The starting design is a 118-residue nanobody set against PurS, a subunit of phosphoribosylformylglycinamidine synthase, and it meets the target with one framework face as well as its CDRs. All structures and effects described here come from computation, not from experiment.

Target: MATSVQISRETSGAGAKTRPGTLVGVSRVVVDVVLKPEISDPQGQAVLGALGRLGHDSIRSVRQGKHFVLEVDGTPDEAELKQIAETLLANPVIEDVELHLTTD

Starting nanobody: QVQLQESGGGLVQAGGSLRLSCAASGSTLSNSITGWYRQAPGKEREFVAAIDEDGQPYYADSVKGRFTISRDNAKNTVYLQMNSLKPEDTAVYYCAVNQRFVPGDVYWGQGTQVTVSS

This is the structural model for those sequences.
């Protein structure tokens, strides 16, 4: 077993605006962490149960994850970010990670 | 250096029970995420169950309700209680430990064979 880390890249595009809270010379990286798809999500099951009790019967499943926003000085080092995600942000026994890099 | 020793495997009839143990040295399991994976011949290794530092258990959908993971901190040992066993549970079961802040390392035991006959 190993944590699978996927990297998605998006270009900000011409005319893109600086996001609120973004400092000049700071890159923004998003890290999404989810349980591996074969693992039953106890928090999702608790929410699903509550939804059923409240009459929301069309919801058939719920899964939750973690969403990290990193502000990084300069150009992000992909290898370093991958290592941080695999060793600090995710539990590789139970979770998968996706890094979202915004290139400017 | 982390060392993991699995035990408790064997031959059992369908519907029966077994308890697997994973005893650790060189790592404190209460500060680690410990899990069980299994591999049947000709198949890829698949997740079974894990227990995190806070004691929260996680189960694959295929074993939820039949298997229970637990940890005994005094013995530095994680257990997998397997009930209502089915022939499709036949596999080598491996203990896996993630030692945080060590790059890329999940530590694996040698495996213990579980065989469920019909």
């Amino acid at each position: 077993m190993a944590t699978s880390v996927q990297i998605s890249r998006e270009t900000s595009g011409a005319g893109a605006k600086t996001r609120p809270g973004t400092l000049v010379g700071v890159s923004r990286v998003v890290v999404d962490v989810v349980l591996k798809p074969e693992i039953s999500d106890p928090q999702g099951q608790a929410v699903l149960g509550a939804l059923g009790r409240l009459g929301h019967d069309s919801i058939r499943s719920v899964r939750q994850g973690k969403h990290f926003v990193l502000e990084v000085d300069g150009t992000p080092d992909e290898a370093e970010l991958k290592q941080i995600a695999e060793t600090l942000l995710a539990n590789p026994v139970i979770e998968d990670v996706e890094l979202h890099l915004t290139t400017d | 250096q982390v060392q993991l020793q699995e035990s408790g495997g064997g031959l059992v009839q369908a519907g029966g029970s077994l308890r697997l143990s994973c005893a650790a040295s060189g790592s404190t399991l209460s500060n680690s995420i410990t899990g069980w994976y299994r591999q049947a011949p000709g198949k890829e290794r698949e997740f079974v169950a894990a227990i995190d530092e806070d004691g929260q258990p996680y189960y694959a959908d295929s074993v939820k309700g039949r298997f229970t993971i637990s940890r005994d901190n005094a013995k530095n040992t994680v257990y997998l209680q397997m009930n209502s066993l089915k022939p499709e549970d036949t596999a080598v079961y491996y203990c896996a430990v993630n030692q945080r802040f060590v790059p890329g390392d999940v530590y694996w035991g040698q495996g213990t064979q579980v065989t469920v006959s019909s």

Numbering runs sequentially along each chain and follows no antibody scheme. The nanobody's Tyr58 lies against the target's Leu35, Ile39, Pro42 and Ile94, with framework Phe47 sharing the two isoleucines. Its Tyr59, Asp61 and Lys64 hydrogen-bond to the target loop carrying Glu38 and Ser40. Ile33 in CDR1, framework Tyr37, and Asn98, Arg100 and Phe101 in CDR3 engage the target between Thr87 and Val93, while Tyr37, Val106 and Trp108 meet its Met1. Every mutation is in the nanobody and is judged against the reference, the best design so far.

The first design combines A50S and Y59H in CDR2 with G104N in CDR3. Ala50 grazes the target's Val93 and Ile94, Tyr59 makes a backbone hydrogen bond with Ser40, and Gly104 brushes Thr87. Binding is predicted to weaken greatly. The nanobody cannot be placed reliably, so there are no new contacts to read, and no single mutation can be blamed.

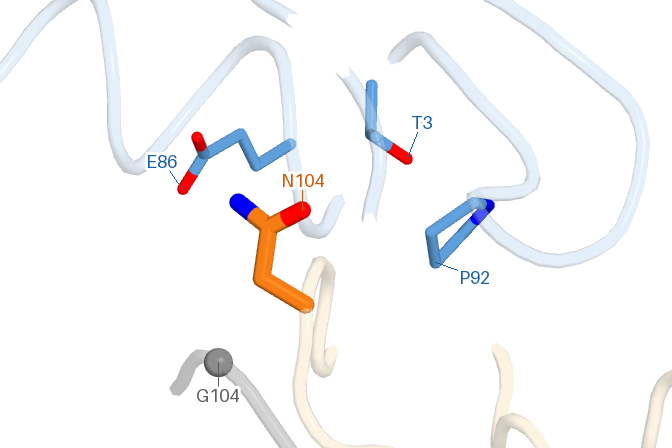
G104N overlaid on the earlier pose near Thr3, Glu86 and Pro92, with the old side chain gray, the new one orange and target residues blue. Here and below, any dashes link polar atoms that lie close in one sampled model; a bond that most other predictions lack is treated as absent in the text.

Y59A removes the ring from the residue whose backbone pairs with the target's Ser40. The mutation is computed to be unfavorable. Alanine keeps that bond, so the contacts do not explain the loss; the ring may support the nanobody's own structure here.

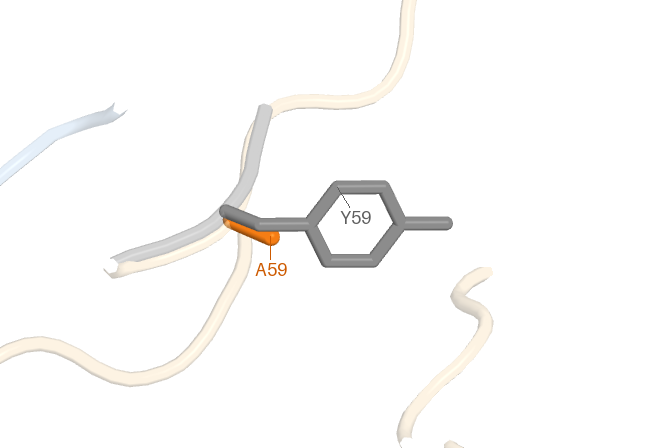
Y59A, with no target residue close enough to draw.

N98V changes the CDR3 asparagine that rests on the target's Pro92. The modelled interface deteriorates sharply, and no dependable arrangement of the complex emerges. Valine has no polar group and branches close to the backbone, either of which could be a poor fit.

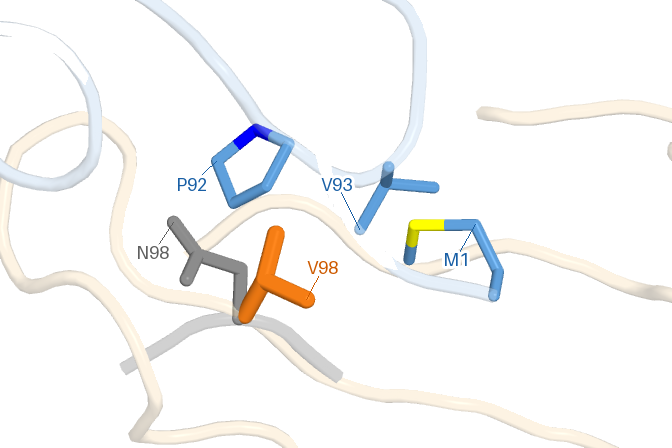
N98V overlaid on the earlier pose, near the target's Met1, Pro92 and Val93.

D105G removes a CDR3 carboxylate that has no lasting contact with the target. Predicted binding is essentially unchanged. Glycine makes no contact either, and although Phe47 now also reaches the target's Glu38, the reference stays.

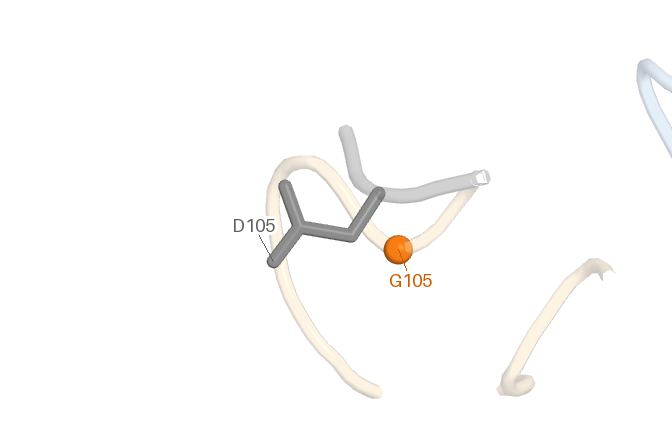
D105G, with no target residue within drawing range.

N98D puts an acid in place of the amide beside the target's Pro92. This is computed to be strongly unfavorable, leaving the binding mode unresolved. Aspartate has almost the shape of asparagine, so the likely problem is a partly buried charge or the loss of a hydrogen-bond donor.

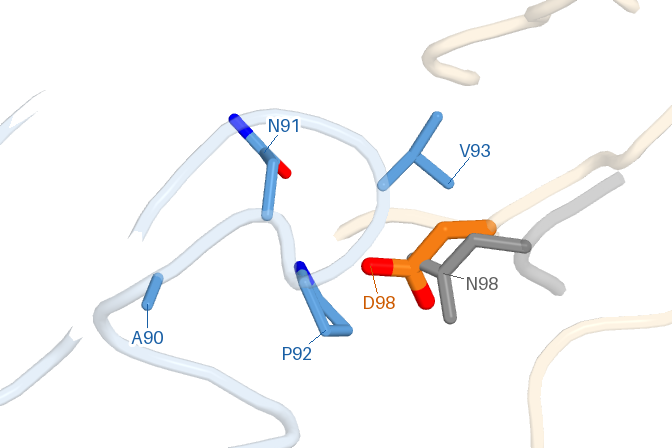
N98D beside the target's Ala90, Asn91, Pro92 and Val93.

A50L, Y58F and F101L come together. Ala50 sits at the edge of the target's Val93 and Ile94, Tyr58 covers the hydrophobic patch around Ile39, and Phe101 leans on Leu88. The combination is predicted to weaken binding severely, with no trustworthy placement. Leucine may crowd the space at position 50, but the lost hydroxyl at 58 or ring at 101 could also matter.

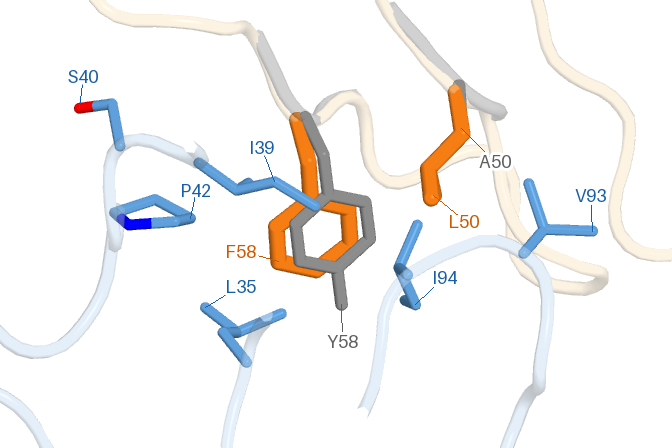
Y58F and A50L overlaid on the earlier pose, with the target's Leu35, Ile39, Ser40, Pro42, Val93 and Ile94.

Y58N alone replaces the ring lying across the target's Leu35, Ile39, Pro42 and Ile94. The modelled interface deteriorates badly, and the nanobody finds no settled position. A short polar side chain probably cannot cover this broad nonpolar surface.

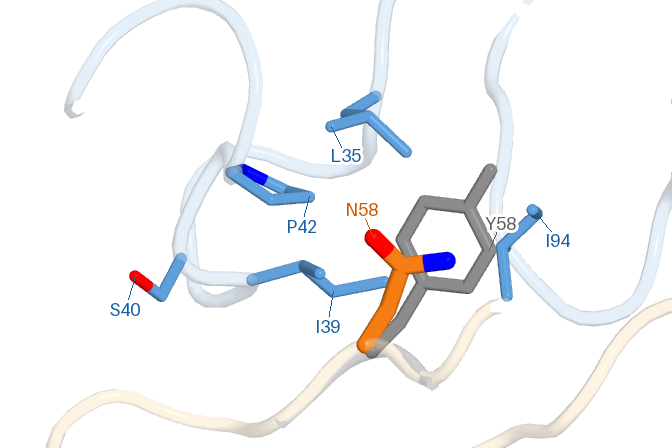
Y58N overlaid on the earlier pose, facing the target's Leu35, Ile39, Ser40, Pro42 and Ile94.

I33F enlarges the CDR1 residue touching the target's Asn91 and Val93. Binding is predicted to weaken. Phenylalanine keeps both contacts and adds Ile94, but Tyr37 trades its hydrogen bond to the Val93 backbone for simple packing, Asn98 leaves Pro92, and Trp108 leaves Met1. The ring seems to gain its own contact by displacing its neighbors.

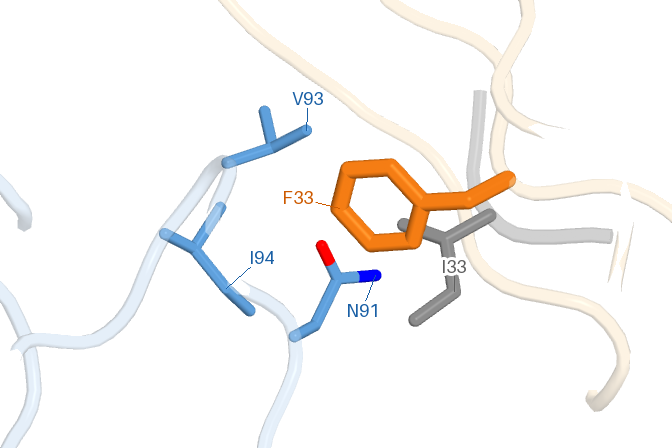
I33F against the target's Asn91, Val93 and Ile94.

P103G frees the CDR3 backbone at a proline that only skims the target's Gln83 and Thr87. The modelled interface is about as good as before. Glycine retains a faint contact with Thr87, suggesting that the proline ring contributes little, and the mutation is not kept.

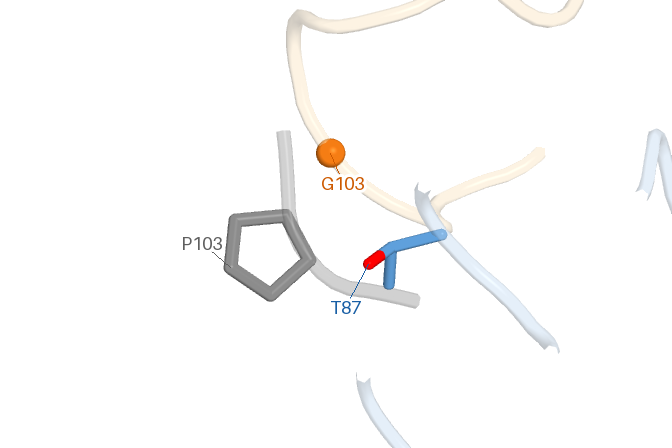
P103G near the target's Thr87, with the old binder overlaid on the new pose.

N98L offers a larger nonpolar side chain where asparagine meets the target's Pro92. It is computed to be highly unfavorable, and the docking becomes uncertain. Together with valine and aspartate, this suggests that the position needs a side chain able to donate a hydrogen bond.

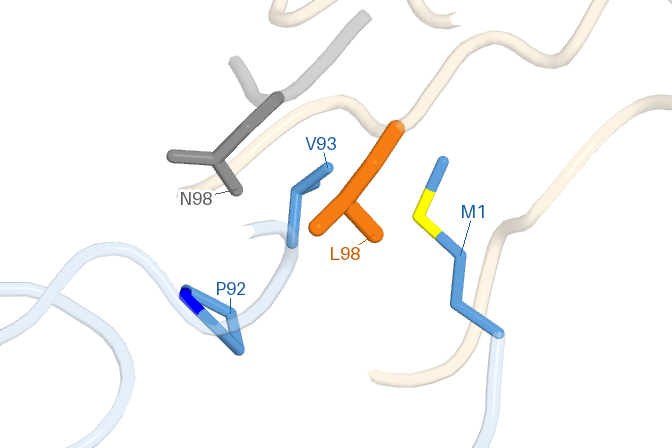
N98L near the target's Met1, Pro92 and Val93.

I33N swaps the isoleucine on the target's Asn91 and Val93 for a small amide. The modelled interface improves. Asn33 gives up Val93 but stays against Asn91 and hydrogen-bonds to it. A compact polar partner appears to suit this spot better than hydrophobic bulk. This design becomes the reference.

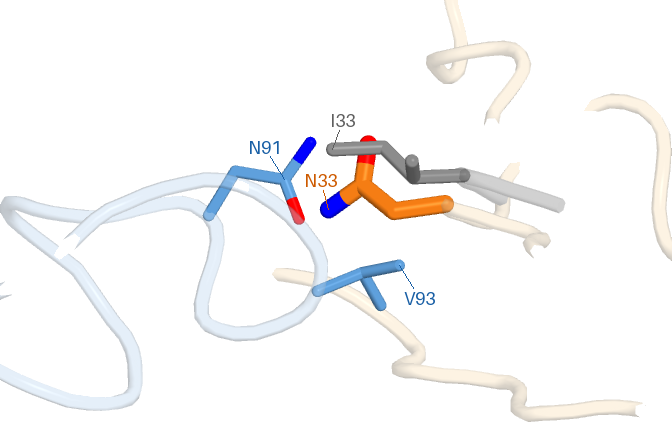
I33N beside the target's Asn91 and Val93.

F101Y adds a hydroxyl to the CDR3 ring on the target's Leu88. No appreciable change in binding is predicted. Tyrosine lies on Leu88 in the same way and its hydroxyl finds no target partner, so the reference keeps phenylalanine.

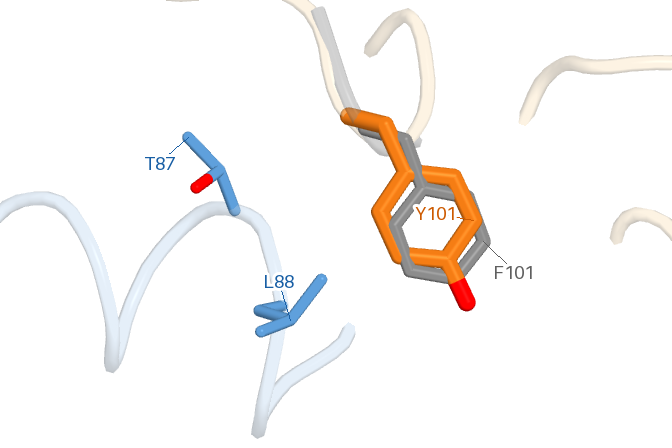
F101Y with the target's Thr87 and Leu88.

P57L, N98H and V106L are introduced together. Pro57 in CDR2 is in slight contact with the target's Pro42, Asn98 rests on Pro92, and Val106, in the current reference, touches Ala2 and Pro92. The set is predicted to strengthen binding. Leu57 and Leu106 keep their predecessors' contacts, while His98 retains Pro92, reaches Thr87 and hydrogen-bonds to its backbone. That bond fits the idea of a donor at position 98, although the gain cannot be assigned to one mutation. All three join Asn33 in the reference.

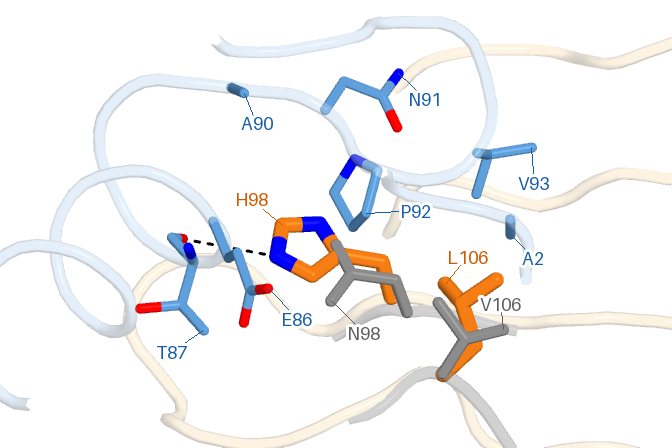
N98H and V106L among the target's Ala2, Glu86, Thr87, Ala90, Asn91, Pro92 and Val93.

L106T shortens the leucine lying on the target's Ala2 and Pro92. The result is computed to be unfavorable. Threonine loses Ala2 and hardly reaches Pro92. Asp105 also moves away from the target's like-charged Glu86, but any relief apparently fails to repay the lost nonpolar contact.

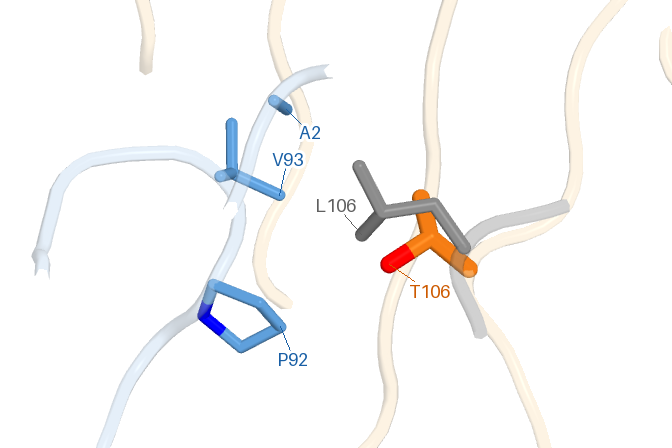
L106T near the target's Ala2, Pro92 and Val93.

The next design carries A50L, D52L and D105K. Ala50 lightly touches the target's Val93 and Ile94, Asp52 in CDR2 grazes Asn91, and Asp105 sits near Glu86. Binding is predicted to weaken drastically. Lysine might in principle pair with Glu86, but the complex is too uncertain to show it. Both designs containing Leu50 fare poorly, which hints at crowding without isolating it.

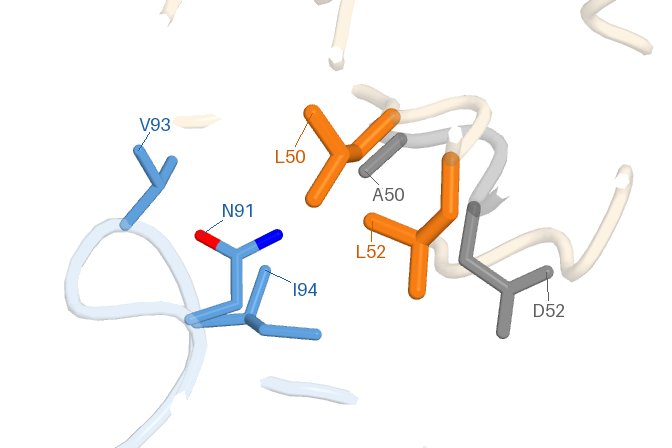
A50L and D52L beside the target's Asn91, Val93 and Ile94.

P103D places a carboxylate in CDR3, where proline now just brushes the target's Gln83. The mutation is computed to be favorable. Asp103 has no persistent target contact, but Arg100 gains a hydrogen bond to the Ala90 backbone and Asp105 no longer sits near Glu86. The benefit probably comes from a reshaped loop, even though Arg100 also approaches the target's positive Lys66. Asp103 enters the reference.

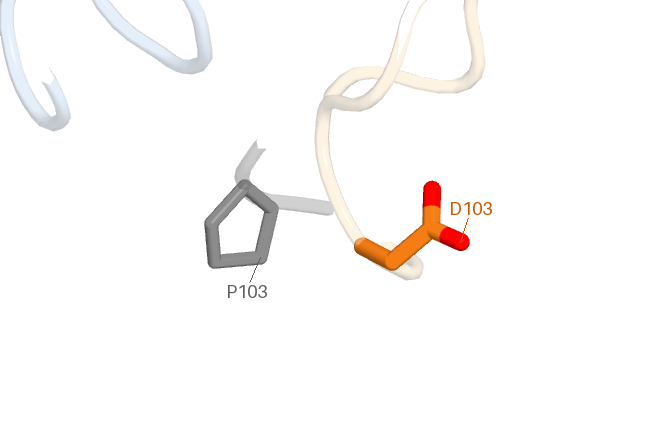
P103D with the old binder overlaid on the new pose and no target residue close enough to draw.

D105G is repeated on this reference, where Asp105 again has no stable target partner. Predicted binding holds about level. Glycine adds no contact, and with the aspartate already clear of Glu86 there is presumably no repulsion to remove. Asp105 stays.

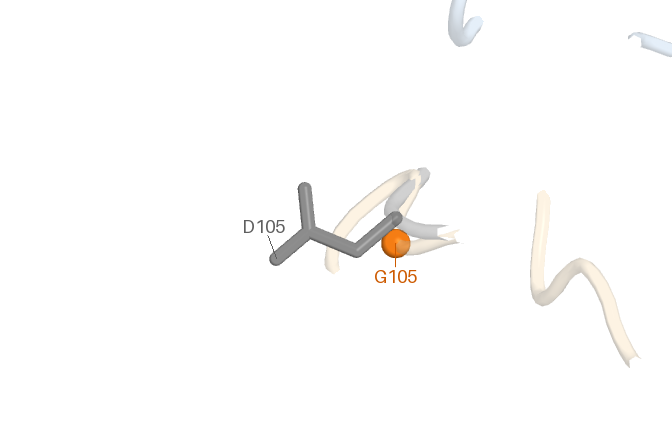
D105G, with no target residue near enough to appear.

N33L, D52V and Y59W form one design. Asn33 hydrogen-bonds to the target's Asn91, Asp52 lies at the fringe of that residue, and Tyr59 pairs with the Ser40 backbone. The modelled interface deteriorates steeply, leaving no credible docked structure. Making both neighbors of Asn91 nonpolar is a plausible cause, though the bulky tryptophan may contribute.

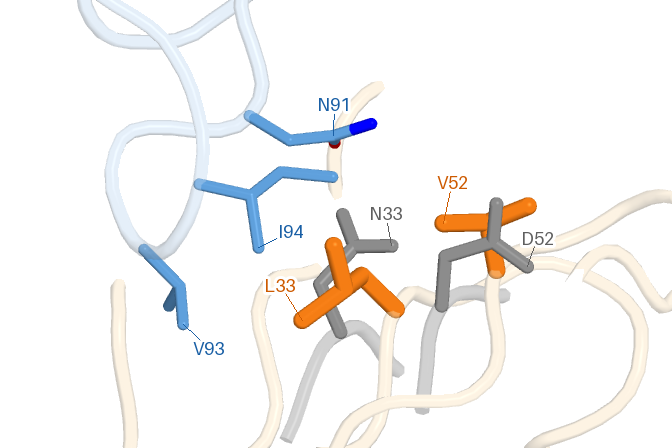
N33L and D52V near the target's Asn91, Val93 and Ile94.

Y58L and Y59L are combined with G104E. Tyr58 spans the target's hydrophobic patch, Tyr59 bonds to Ser40, and Gly104 skims Thr87. A large loss of binding is predicted. The leucines keep the tyrosines' partners, Glu104 hydrogen-bonds to Gln83, and both Glu104 and His98 press on Thr87. However, Tyr37 and Trp108 lose their packing against Ala2, and Arg100 loses its bond to Ala90. Leucine may cover the patch less fully than a ring, or Glu104 may shift CDR3; the effects cannot be separated.

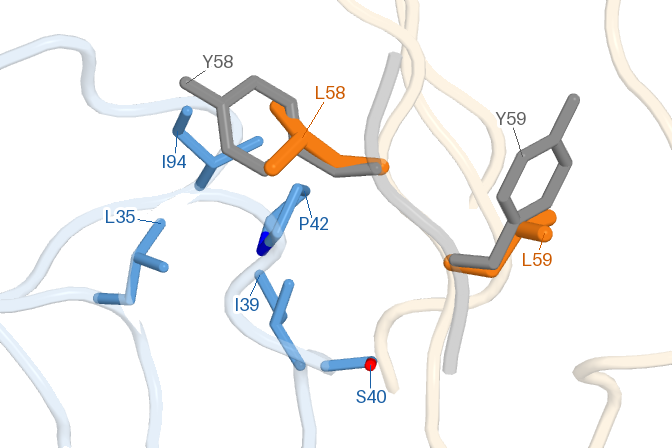
Y58L and Y59L with the target's Leu35, Ile39, Ser40, Pro42 and Ile94.

The best design overall carries I33N, P57L, N98H, P103D and V106L. It is predicted to bind much better than the start, with moderate confidence in the modelled interface.

Final nanobody: QVQLQESGGGLVQAGGSLRLSCAASGSTLSNSNTGWYRQAPGKEREFVAAIDEDGQLYYADSVKGRFTISRDNAKNTVYLQMNSLKPEDTAVYYCAVHQRFVDGDLYWGQGTQVTVSS

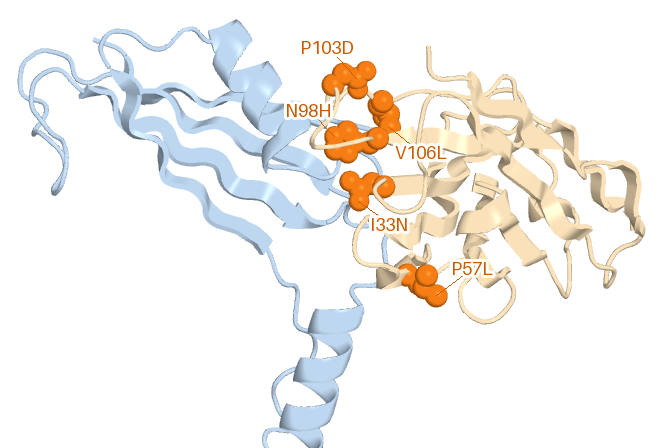
The final complex, with the target pale blue, the nanobody pale orange and the side chains that differ from the start as orange spheres.

Against this target, the predictions favor a large nonpolar surface over Leu35, Ile39, Pro42 and Ile94, supplied by the nanobody's Tyr58 and Phe47. Beside it, Tyr59, Asp61 and Lys64 hydrogen-bond to the target's Glu38 and Ser40, and tyrosine is preferred to alanine at 59 even though its bond uses the backbone. The target's stretch from Thr87 to Val93 appears to want polar partners: a small amide at nanobody position 33 for Asn91, and His98, Arg100 and Tyr37 for the backbone. Nonpolar contacts complete the fit, with phenylalanine or tyrosine at 101 on Leu88, leucine rather than threonine at 106 on Pro92, and Trp108 on Ala2. Aspartate at 103 seems to help through loop shape, while 105 tolerates glycine.

The predictions argue against a bulky ring at 33, a small polar residue at 58, and valine, leucine or aspartate at 98. Replacing Ala50, Asp52 or Gly104 also looks risky, though those changes appear only in combinations. An added contact is worth little here if it costs the hydrogen bonds and packing around it.